Side-chain substitutions in a minibinder against a Streptomyces GH3 family protein

The target was a GH3 family domain-containing protein from Streptomyces melanogenes, possibly a single domain of it, and the binder was a helical miniprotein of 77 residues. All structures, and all judgements of whether binding rose, fell or held, were computed rather than measured.

Target sequence: LSNTAGERLRDAHVLRALTTALAGGGLELRNTACRVRRDGRGTPAYEFALAPHTPWTDDETDRFLGRLDRALGDESPGYRRARAERRLGAPTALRLPADAFARDWQESVAGGIRPTQVKDRLFRQDPAQWRRLTGRTPE

Starting binder: SSEEEKEIQEIMDEIVLELMEKGSHFQVRLAYLILGGQFESDADFLRWFLKKVGIKESKYEKMSDEDMERLLKILTN

Folding the sequences together gives this model.
């Protein structure tokens, strides 16, 4: 459950919304994760780390994000309301190499965690985990 | 037995390791959401998925349906 502004998003909500958004463009993702970005100057918004099999263009990414935003609102009335009331901004994307999640996962296994015990979470709010995955400083 | 459980756990670790090279937990979750209801069991779904992504059947042939269902829960949790 992710709930910053009353959206109350669960993994299933986001997975269904992603399915809808990907189908709309005929796009494929190898992996994705998200967090709420709180930059301190603006409205918080979901940020999606996207690892597509083949790089997406800017236009494909923008259209995907638009479909995703709508699909999230269809899955969660709280998300739709939070967006309409501007308590959440529109979702944004970080595009990563296709193998970014695999490399991040493999670092955990190299650190001694069994492969079956490494969690591959959809919601990744922890700043250190996000930085390790994306190479970005959180916030 | 304890030795059989250890062998199954090692097999499961090897499958997950290879799965992360050929697919992802996200891909399993997505496929299960879309197609899982078309299978008679979760074990049937996961056997189909592992074959689809190119994991050799010999790697999981010793796993029971119960073992496969446990692995699916790990992958979708």
């Amino acid at each position: 459950l992710s709930n910053t502004a009353g959206e109350r998003l669960r993994d299933a909500h986001v997975l269904r919304a992603l399915t809808t958004a990907l189908a709309g463009g005929g796009l494929e993702l190898r992996n994705t994760a998200c967090r709420v970005r709180r930059d301190g100057r603006g409205t918080p918004a979901y940020e999606f780390a996207l690892a597509p099999h083949t790089p997406w263009t800017d236009d494909e990414t923008d259209r995907f994000l638009g479909r995703l935003d709508r699909a999230l609102g269809d899955e969660s009335p709280g998300y739709r309301r939070a967006r309409a009331e501007r308590r959440l901004g529109a979702p944004t994307a970080l595009r990563l190499p296709a193998d970014a999640f695999a490399r991040d996962w493999q670092e955990s296994v190299a650190g001694g965690i069994r492969p079956t015990q490494v969690k591959d979470r959809l919601f990744r709010q922890d700043p250190a985990q996000w930085r390790r995955l994306t190479g970005r400083t959180p916030e | 037995s304890s030795e059989e459980e250890k062998e199954i756990q090692e097999i499961m670790d090897e499958i997950v390791l290879e799965l992360m090279e050929k697919g992802s937990h996200f891909q399993v979750r997505l496929a299960y959401l879309i197609l899982g209801g078309q299978f008679e069991s979760d074990a049937d779904f996961l056997r189909w998925f592992l074959k689809k992504v190119g994991i050799k059947e010999s790697k999981y042939e010793k796993m029971s349906d119960e073992d496969m269902e446990r692995l699916l829960k790990i992958l979708t949790n």

The site on the target comprised a helical face bearing Leu15, Arg16 and Thr19, a loop and strand from Leu29 to Thr32, and a region containing Trp105, Arg114, Pro115, Thr116 and Asp120. The binder's first helix lay mainly against this last region, and its second against the other two. Each mutant was compared with the baseline, the best design up to that point.

1. The first mutant combined Phe26Gln and Ile74Ser, and its predicted hold on the target was far looser. Phe26 had rested against target Leu15, Leu18, Leu29, Asn31 and Thr32, and Ile74 against target Thr116. The mutant could not be placed reliably, so new contacts could not be read, although removing nonpolar surface at both positions was a plausible cause. The starting design remained the baseline.

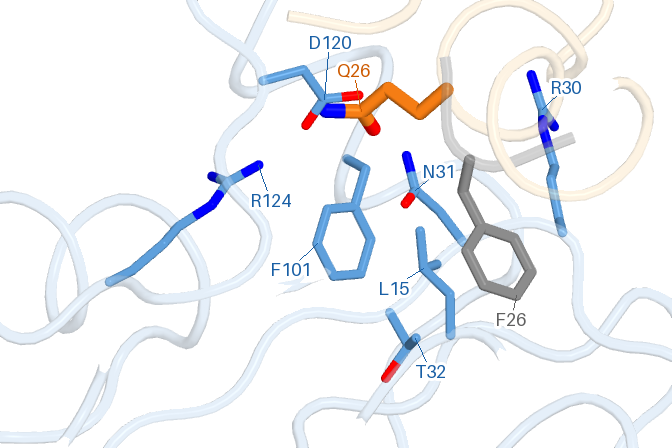
Phe26Gln, laid onto the earlier pose near target Leu15, Asn31 and Thr32, with the old side chain gray, the new one orange and target residues blue. Only one of the repeated predictions is pictured each time, with dashes for its possible hydrogen bonds; the text goes by what most predictions agree on, which may be fewer bonds.

2. In the Gln9Met, Phe26Leu and Leu33Val mutant, predicted binding was stronger than in the baseline. Leu26 gave up target Leu15 and Leu18 and settled along target Leu29, Arg30 and Asn31, which the smaller side chain may have fitted more easily. Met9 lacked the glutamine's hydrogen bond to target Thr116, while Val33 still met target Leu15 and Arg16. Binder His25 also gained a hydrogen bond to target Asp120. No substitution could be credited alone, and all three were carried forward.

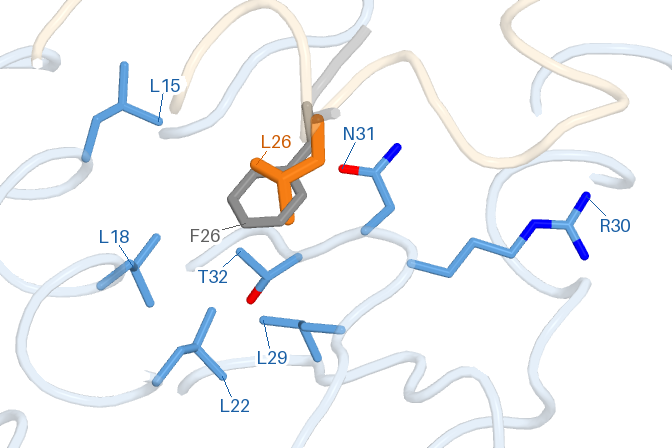
Phe26Leu beside target Leu15, Leu18 and Leu29 to Thr32.

3. Leu17Ile with Leu26Ile and Leu30Val was probably far looser than the baseline. Ile26 lost target Leu29 and Arg30, touching Leu15 and Asn31 instead. Val30 moved from target Leu15 to Thr19, and Ile17 added target Pro115 to its contact with Trp105. All three new side chains branch close to the backbone, which may have suited these helical positions poorly. None was kept.

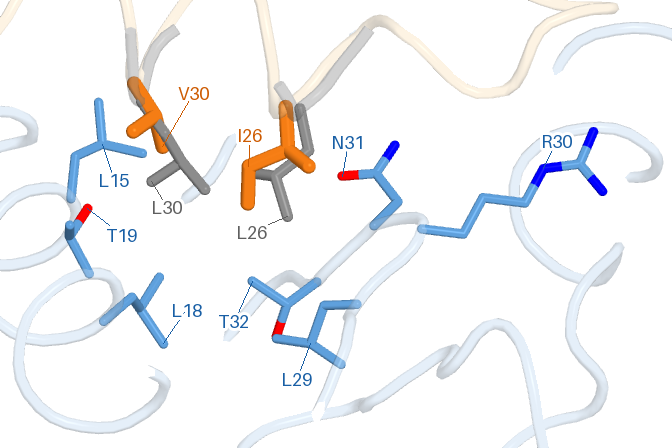
Leu26Ile and Leu30Val with target Leu15, Thr19 and Leu29 to Thr32.

4. Val16Leu, Lys22Asn and Leu26Val left the modelled hold far looser. Val16 had lain against target Trp105 and Pro115, and Leu26 along target Leu29 to Asn31, whereas Lys22 had only grazed target His53. No dependable pose emerged to show which change mattered, and the baseline stood.

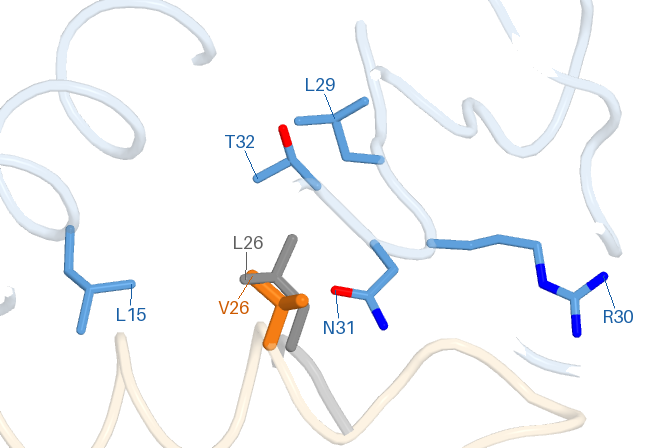
Leu26Val near target Leu15 and Leu29 to Thr32.

5. With Arg29Lys and Leu30Met, the computed association was stronger than in the baseline. Lys29 kept the arginine's contact with target Leu15 and its hydrogen bond to the backbone of target Asp120, and added a salt bridge to that aspartate. Met30 retained target Leu15 and extended to Leu22. Better charge pairing and a flexible nonpolar chain reaching further along the target helix could both have contributed. This mutant became the baseline.

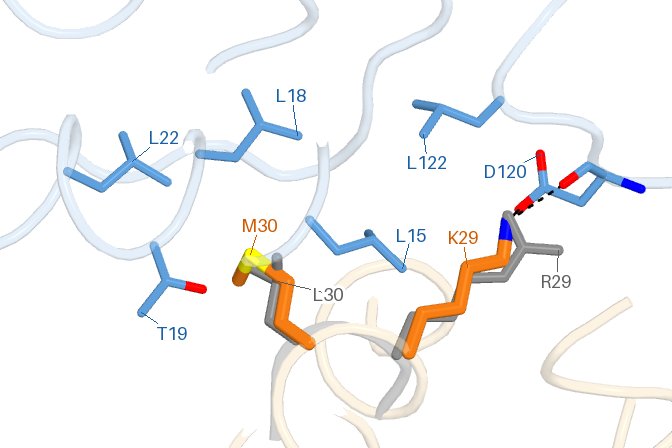
Arg29Lys and Leu30Met with target Leu15, Leu22 and Asp120.

6. The pair Val16Ala and Leu26Val was predicted to be looser than the baseline. Ala16 kept target Pro115 but lost Trp105, and Val26 touched only Asn31 of the target stretch from Leu29 to Thr32. Both shorter side chains appeared to leave surface uncovered, and neither was retained.

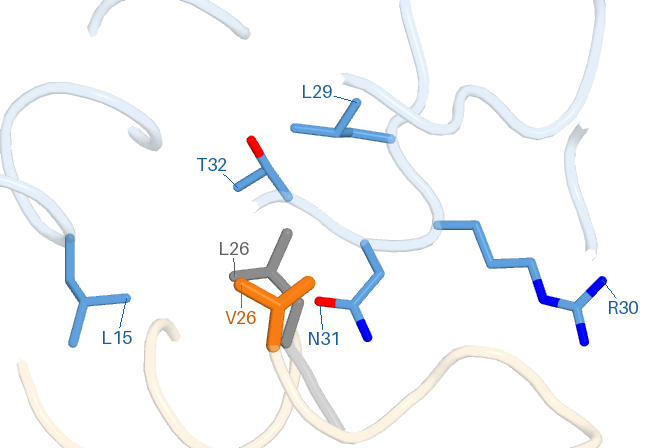
Leu26Val against target Leu29, Arg30, Asn31 and Thr32.

7. Asp13Gln, His25Gln and Leu26Gln together loosened the predicted hold. Gln26 hydrogen-bonded to target Asn31, Thr32 and Asp120, and the backbone of Gln25 also bonded to Asp120. However, Gln13 lost the aspartate's salt bridge to target Arg114 and its hydrogen bonds to Thr116, and binder Lys29 lost its salt bridge to target Asp120. The new polar contacts, which carry a cost in displaced water, apparently did not repay these losses. The baseline was unchanged.

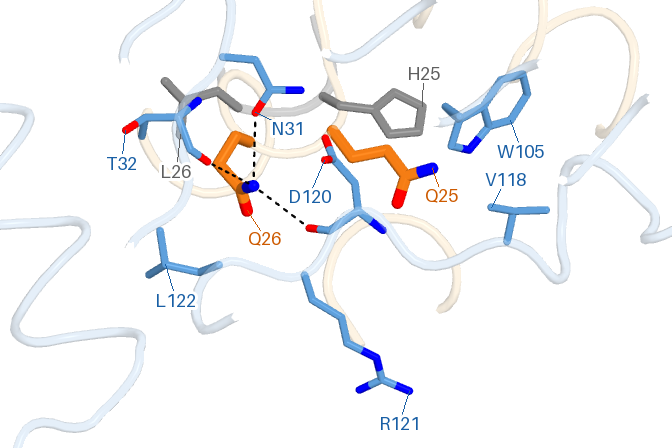
Leu26Gln and His25Gln with target Asn31, Thr32, Asp120 and Leu122.

8. In the Met9Leu, His25Arg and Met30Gln mutant, binding was expected to be about as strong as in the baseline. Position 9 stayed marginal, and Arg25 leaned on target Asp120, which His25 had only brushed. Gln30 exchanged packing against target Leu15 and Leu22 for a hydrogen bond to Thr19, suggesting that a long polar side chain could serve here. The substitutions were not adopted.

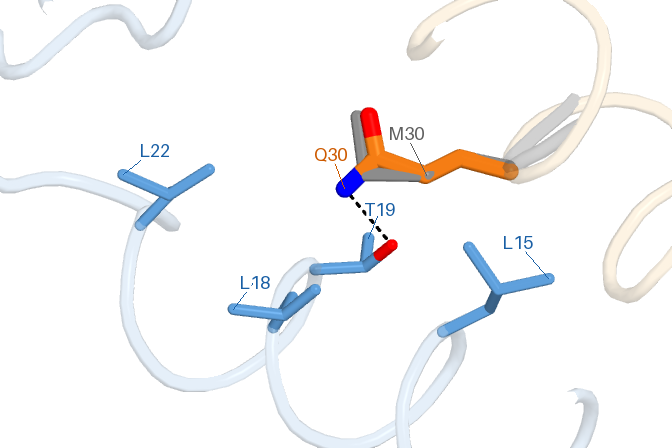
Met30Gln beside target Leu15, Leu18, Thr19 and Leu22.

9. Leu26Met with Lys29Tyr was probably far looser than the baseline. Met26 left the target's Leu29 to Thr32 stretch for Leu15 and Leu122. Tyr29 still touched target Leu15 and hydrogen-bonded to Asp11, but gave up both bonds to Asp120, whose charge a neutral ring cannot balance. Either loss might have explained the result, and both substitutions were dropped.

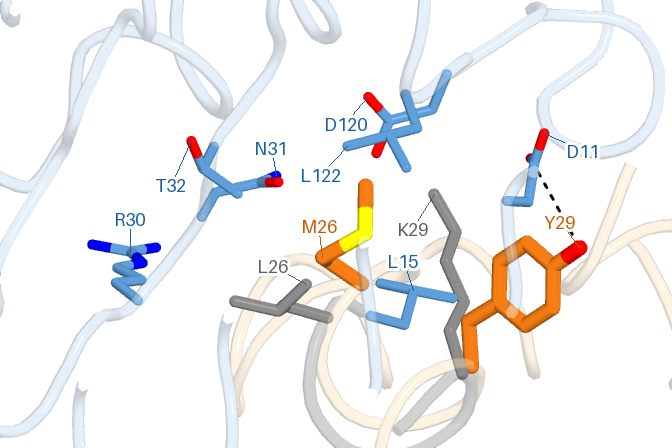
Leu26Met and Lys29Tyr with target Asp11, Leu15, Asp120 and Leu122.

10. The effect of Leu26Asn and Ile34Tyr was a far looser modelled hold. The short, polar Asn26 only skimmed target Arg30, Asn31 and Asp120, and Tyr34 found no lasting partner where isoleucine had met target Arg16 and Thr19. The binder shifted, and its Gln27 lost a hydrogen bond to the backbone of target Leu29. The second helix seemed to have been unseated, and the baseline stood.

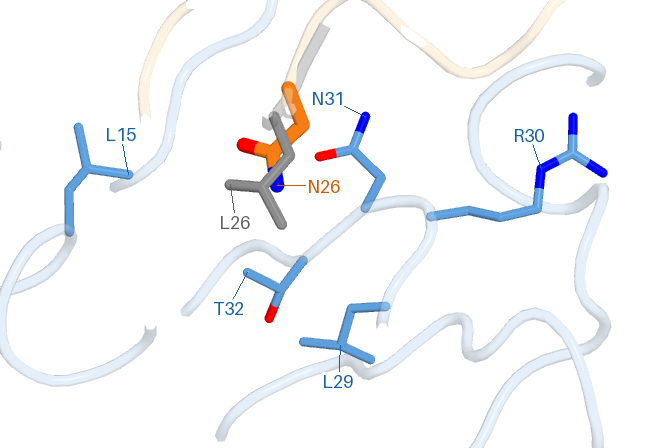
Leu26Asn near target Leu29, Arg30, Asn31 and Thr32.

11. In the Met12Phe, Asp13Asn and Met30Val mutant, predicted binding was weaker than in the baseline. Phe12 made fuller contact with target Thr116, but Asn13 abandoned target Arg114, Pro115 and Thr116 for Val109 and a hydrogen bond to Trp105. Val30 kept target Leu15 but fell short of Leu22. Since asparagine resembles aspartate in size, the move suggested that charge helped to locate position 13. Nothing was carried forward.

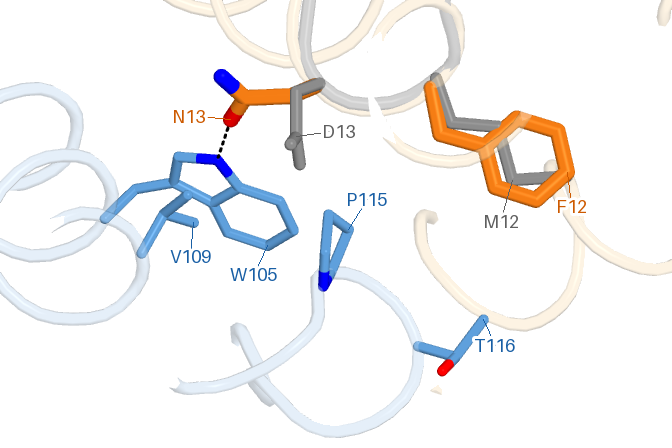
Asp13Asn and Met12Phe with target Trp105, Val109, Pro115 and Thr116, the old binder laid onto the new pose.

12. Glu10Asp, Glu21Asp and Lys29Ser together were likely looser than the baseline. Asp10 gained a salt bridge to target Arg114, and the backbone of Asp21 hydrogen-bonded to target Arg30, both residues having been marginal before. Ser29 still touched target Leu15 but, being short and uncharged, lost both bonds to Asp120, which may have outweighed the gains. The baseline was retained.

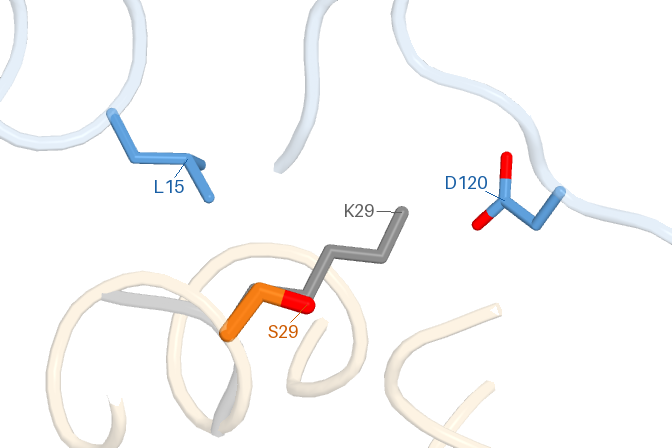
Lys29Ser with target Leu15 and Asp120.

13. Glu4Arg with Leu17Ala tightened the predicted hold. Position 4 made no persistent contact before or after, and Ala17 rested on target Trp105 as the leucine had. The contacts therefore did not explain the gain, although an easier fit beside the tryptophan or the change in overall charge might have contributed. Both substitutions entered the baseline.

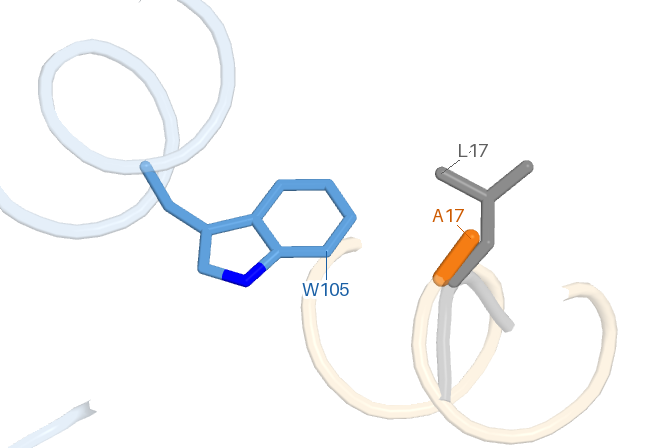
Leu17Ala beside target Trp105.

14. In the Glu21Asp, Leu26Met and Gln27Ala mutant, the computed association was weaker than in the baseline. Asp21 lost the backbone hydrogen bond to target Arg30, and Met26 kept target Asn31 and Thr32 but not Leu29 or Arg30. Ala27 could not replace the glutamine's hydrogen bond to the backbone of target Leu29. All three changes thus seemed to release the same short target segment, and none was kept.

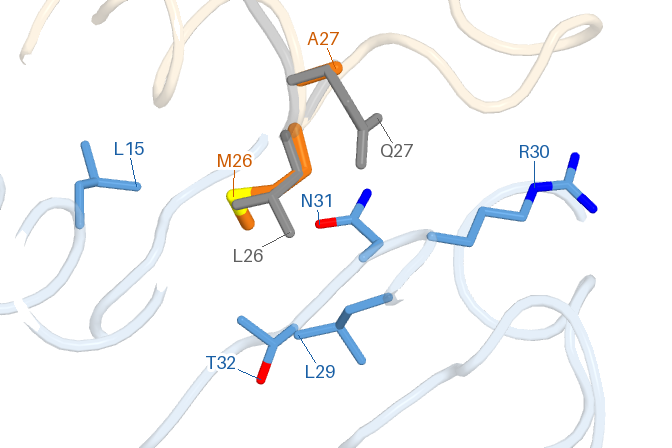
Leu26Met and Gln27Ala with target Leu29, Arg30, Asn31 and Thr32.

15. Asp13Met with Met20Tyr was probably looser than the baseline. Tyr20 added target Phe101 and Asp120 to the methionine's contacts with Ala102 and Trp105, but lost a backbone hydrogen bond to target Arg30. Met13 touched only target Pro115, with no bonds to Arg114 or Thr116. The broader aromatic packing apparently failed to compensate, and the baseline stood.

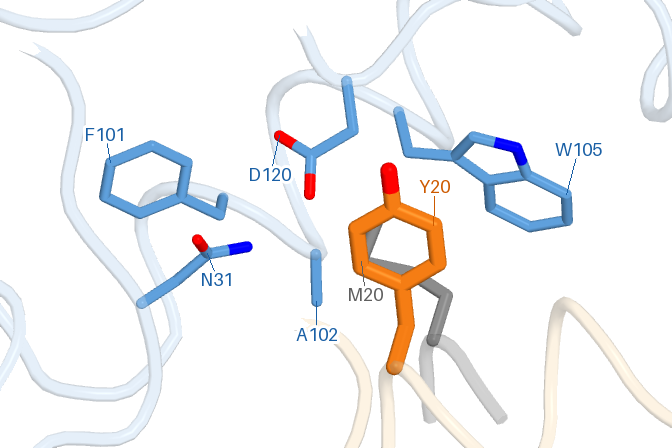
Met20Tyr among target Phe101, Ala102, Trp105 and Asp120.

16. Met9Glu and Met30Thr made the modelled hold looser. Glu9 formed a salt bridge and a backbone hydrogen bond with target Arg114, which Met9 had hardly touched. Thr30, however, only grazed target Leu15 and Thr19, whereas methionine had covered Leu15, Leu18 and Leu22, and binder Gln27 lost its bond to target Leu29. Threonine was probably too short for this surface. Neither substitution was retained.

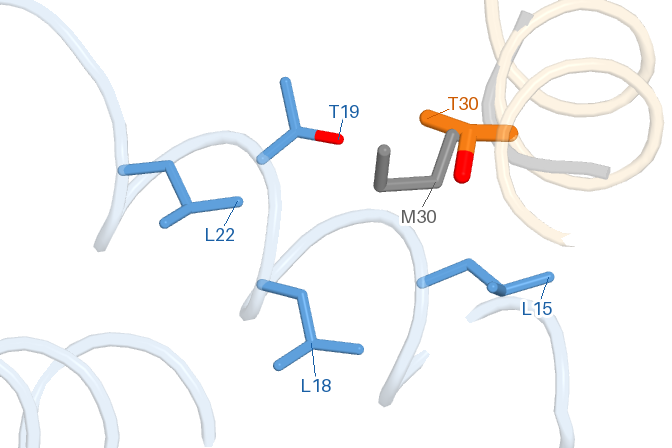
Met30Thr with target Leu15, Leu18, Thr19 and Leu22.

17. In the Asp13Gln, His25Tyr and Leu26Phe mutant, predicted binding was far weaker than in the baseline. Gln13 touched target Pro115 and Thr116 without the aspartate's salt bridge or hydrogen bonds, and Tyr25 replaced a hydrogen bond to target Asp120 with simple packing. Phe26 exchanged target Leu29 for Leu15, which binder Met30 no longer touched. Lost polar bonds and crowding by the ring may both have contributed, and the mutant was discarded.

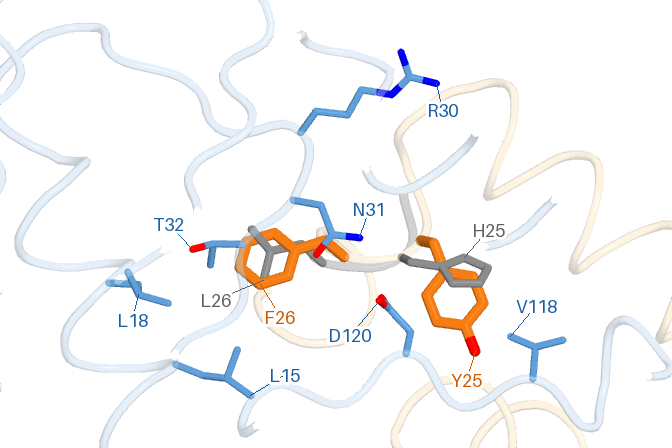
Leu26Phe and His25Tyr with target Leu15, Arg30, Asn31, Thr32 and Asp120.

The best design overall was mutant 13, which carried Glu4Arg, Gln9Met, Leu17Ala, Phe26Leu, Arg29Lys, Leu30Met and Leu33Val. It was predicted to bind far better than the starting design, with a confidently modelled interface.

Final binder: SSEREKEIMEIMDEIVAELMEKGSHLQVKMAYVILGGQFESDADFLRWFLKKVGIKESKYEKMSDEDMERLLKILTN

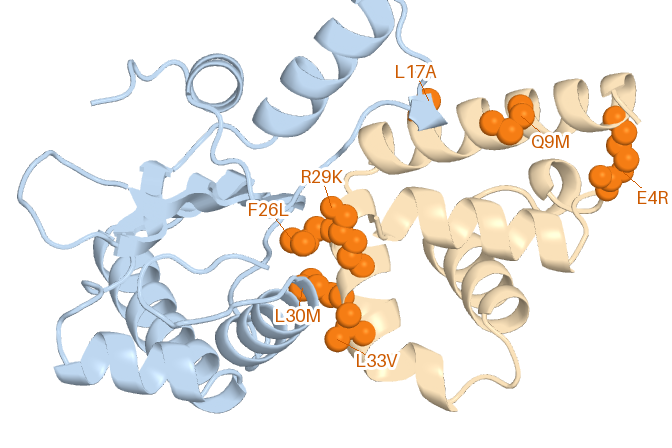
The whole final complex, with the target pale blue, the binder pale orange and the side chains that differ from the start as orange spheres.

Because substitutions were always made in groups, the preferences of this target remained inferences. On the binder's first helix, the predictions favored aspartate at position 13, pairing with target Arg114 and hydrogen-bonding to Thr116. Every mutant that replaced it with a neutral residue fared worse. They also favored modest nonpolar side chains around target Pro115 and Trp105, namely Val16, Ala17 and Met20.

On the second helix, the predictions favored leucine at position 26 along target Leu29 to Thr32, with Gln27 bonding to the backbone of that segment and Lys29 pairing with target Asp120. Position 30 appeared to need reach towards the target helix bearing Leu15 to Leu22, best supplied by methionine, although glutamine was tolerated in one combination. Binder Val33 and Ile34 completed the cover of that helix.

The predictions argued against neutralizing positions 13 or 29, placing valine or threonine at 30, or exchanging Leu26 for a polar, β-branched, longer or aromatic residue. Added salt bridges to target Arg114 from positions 9 or 10 did not rescue mutants that had given up central contacts.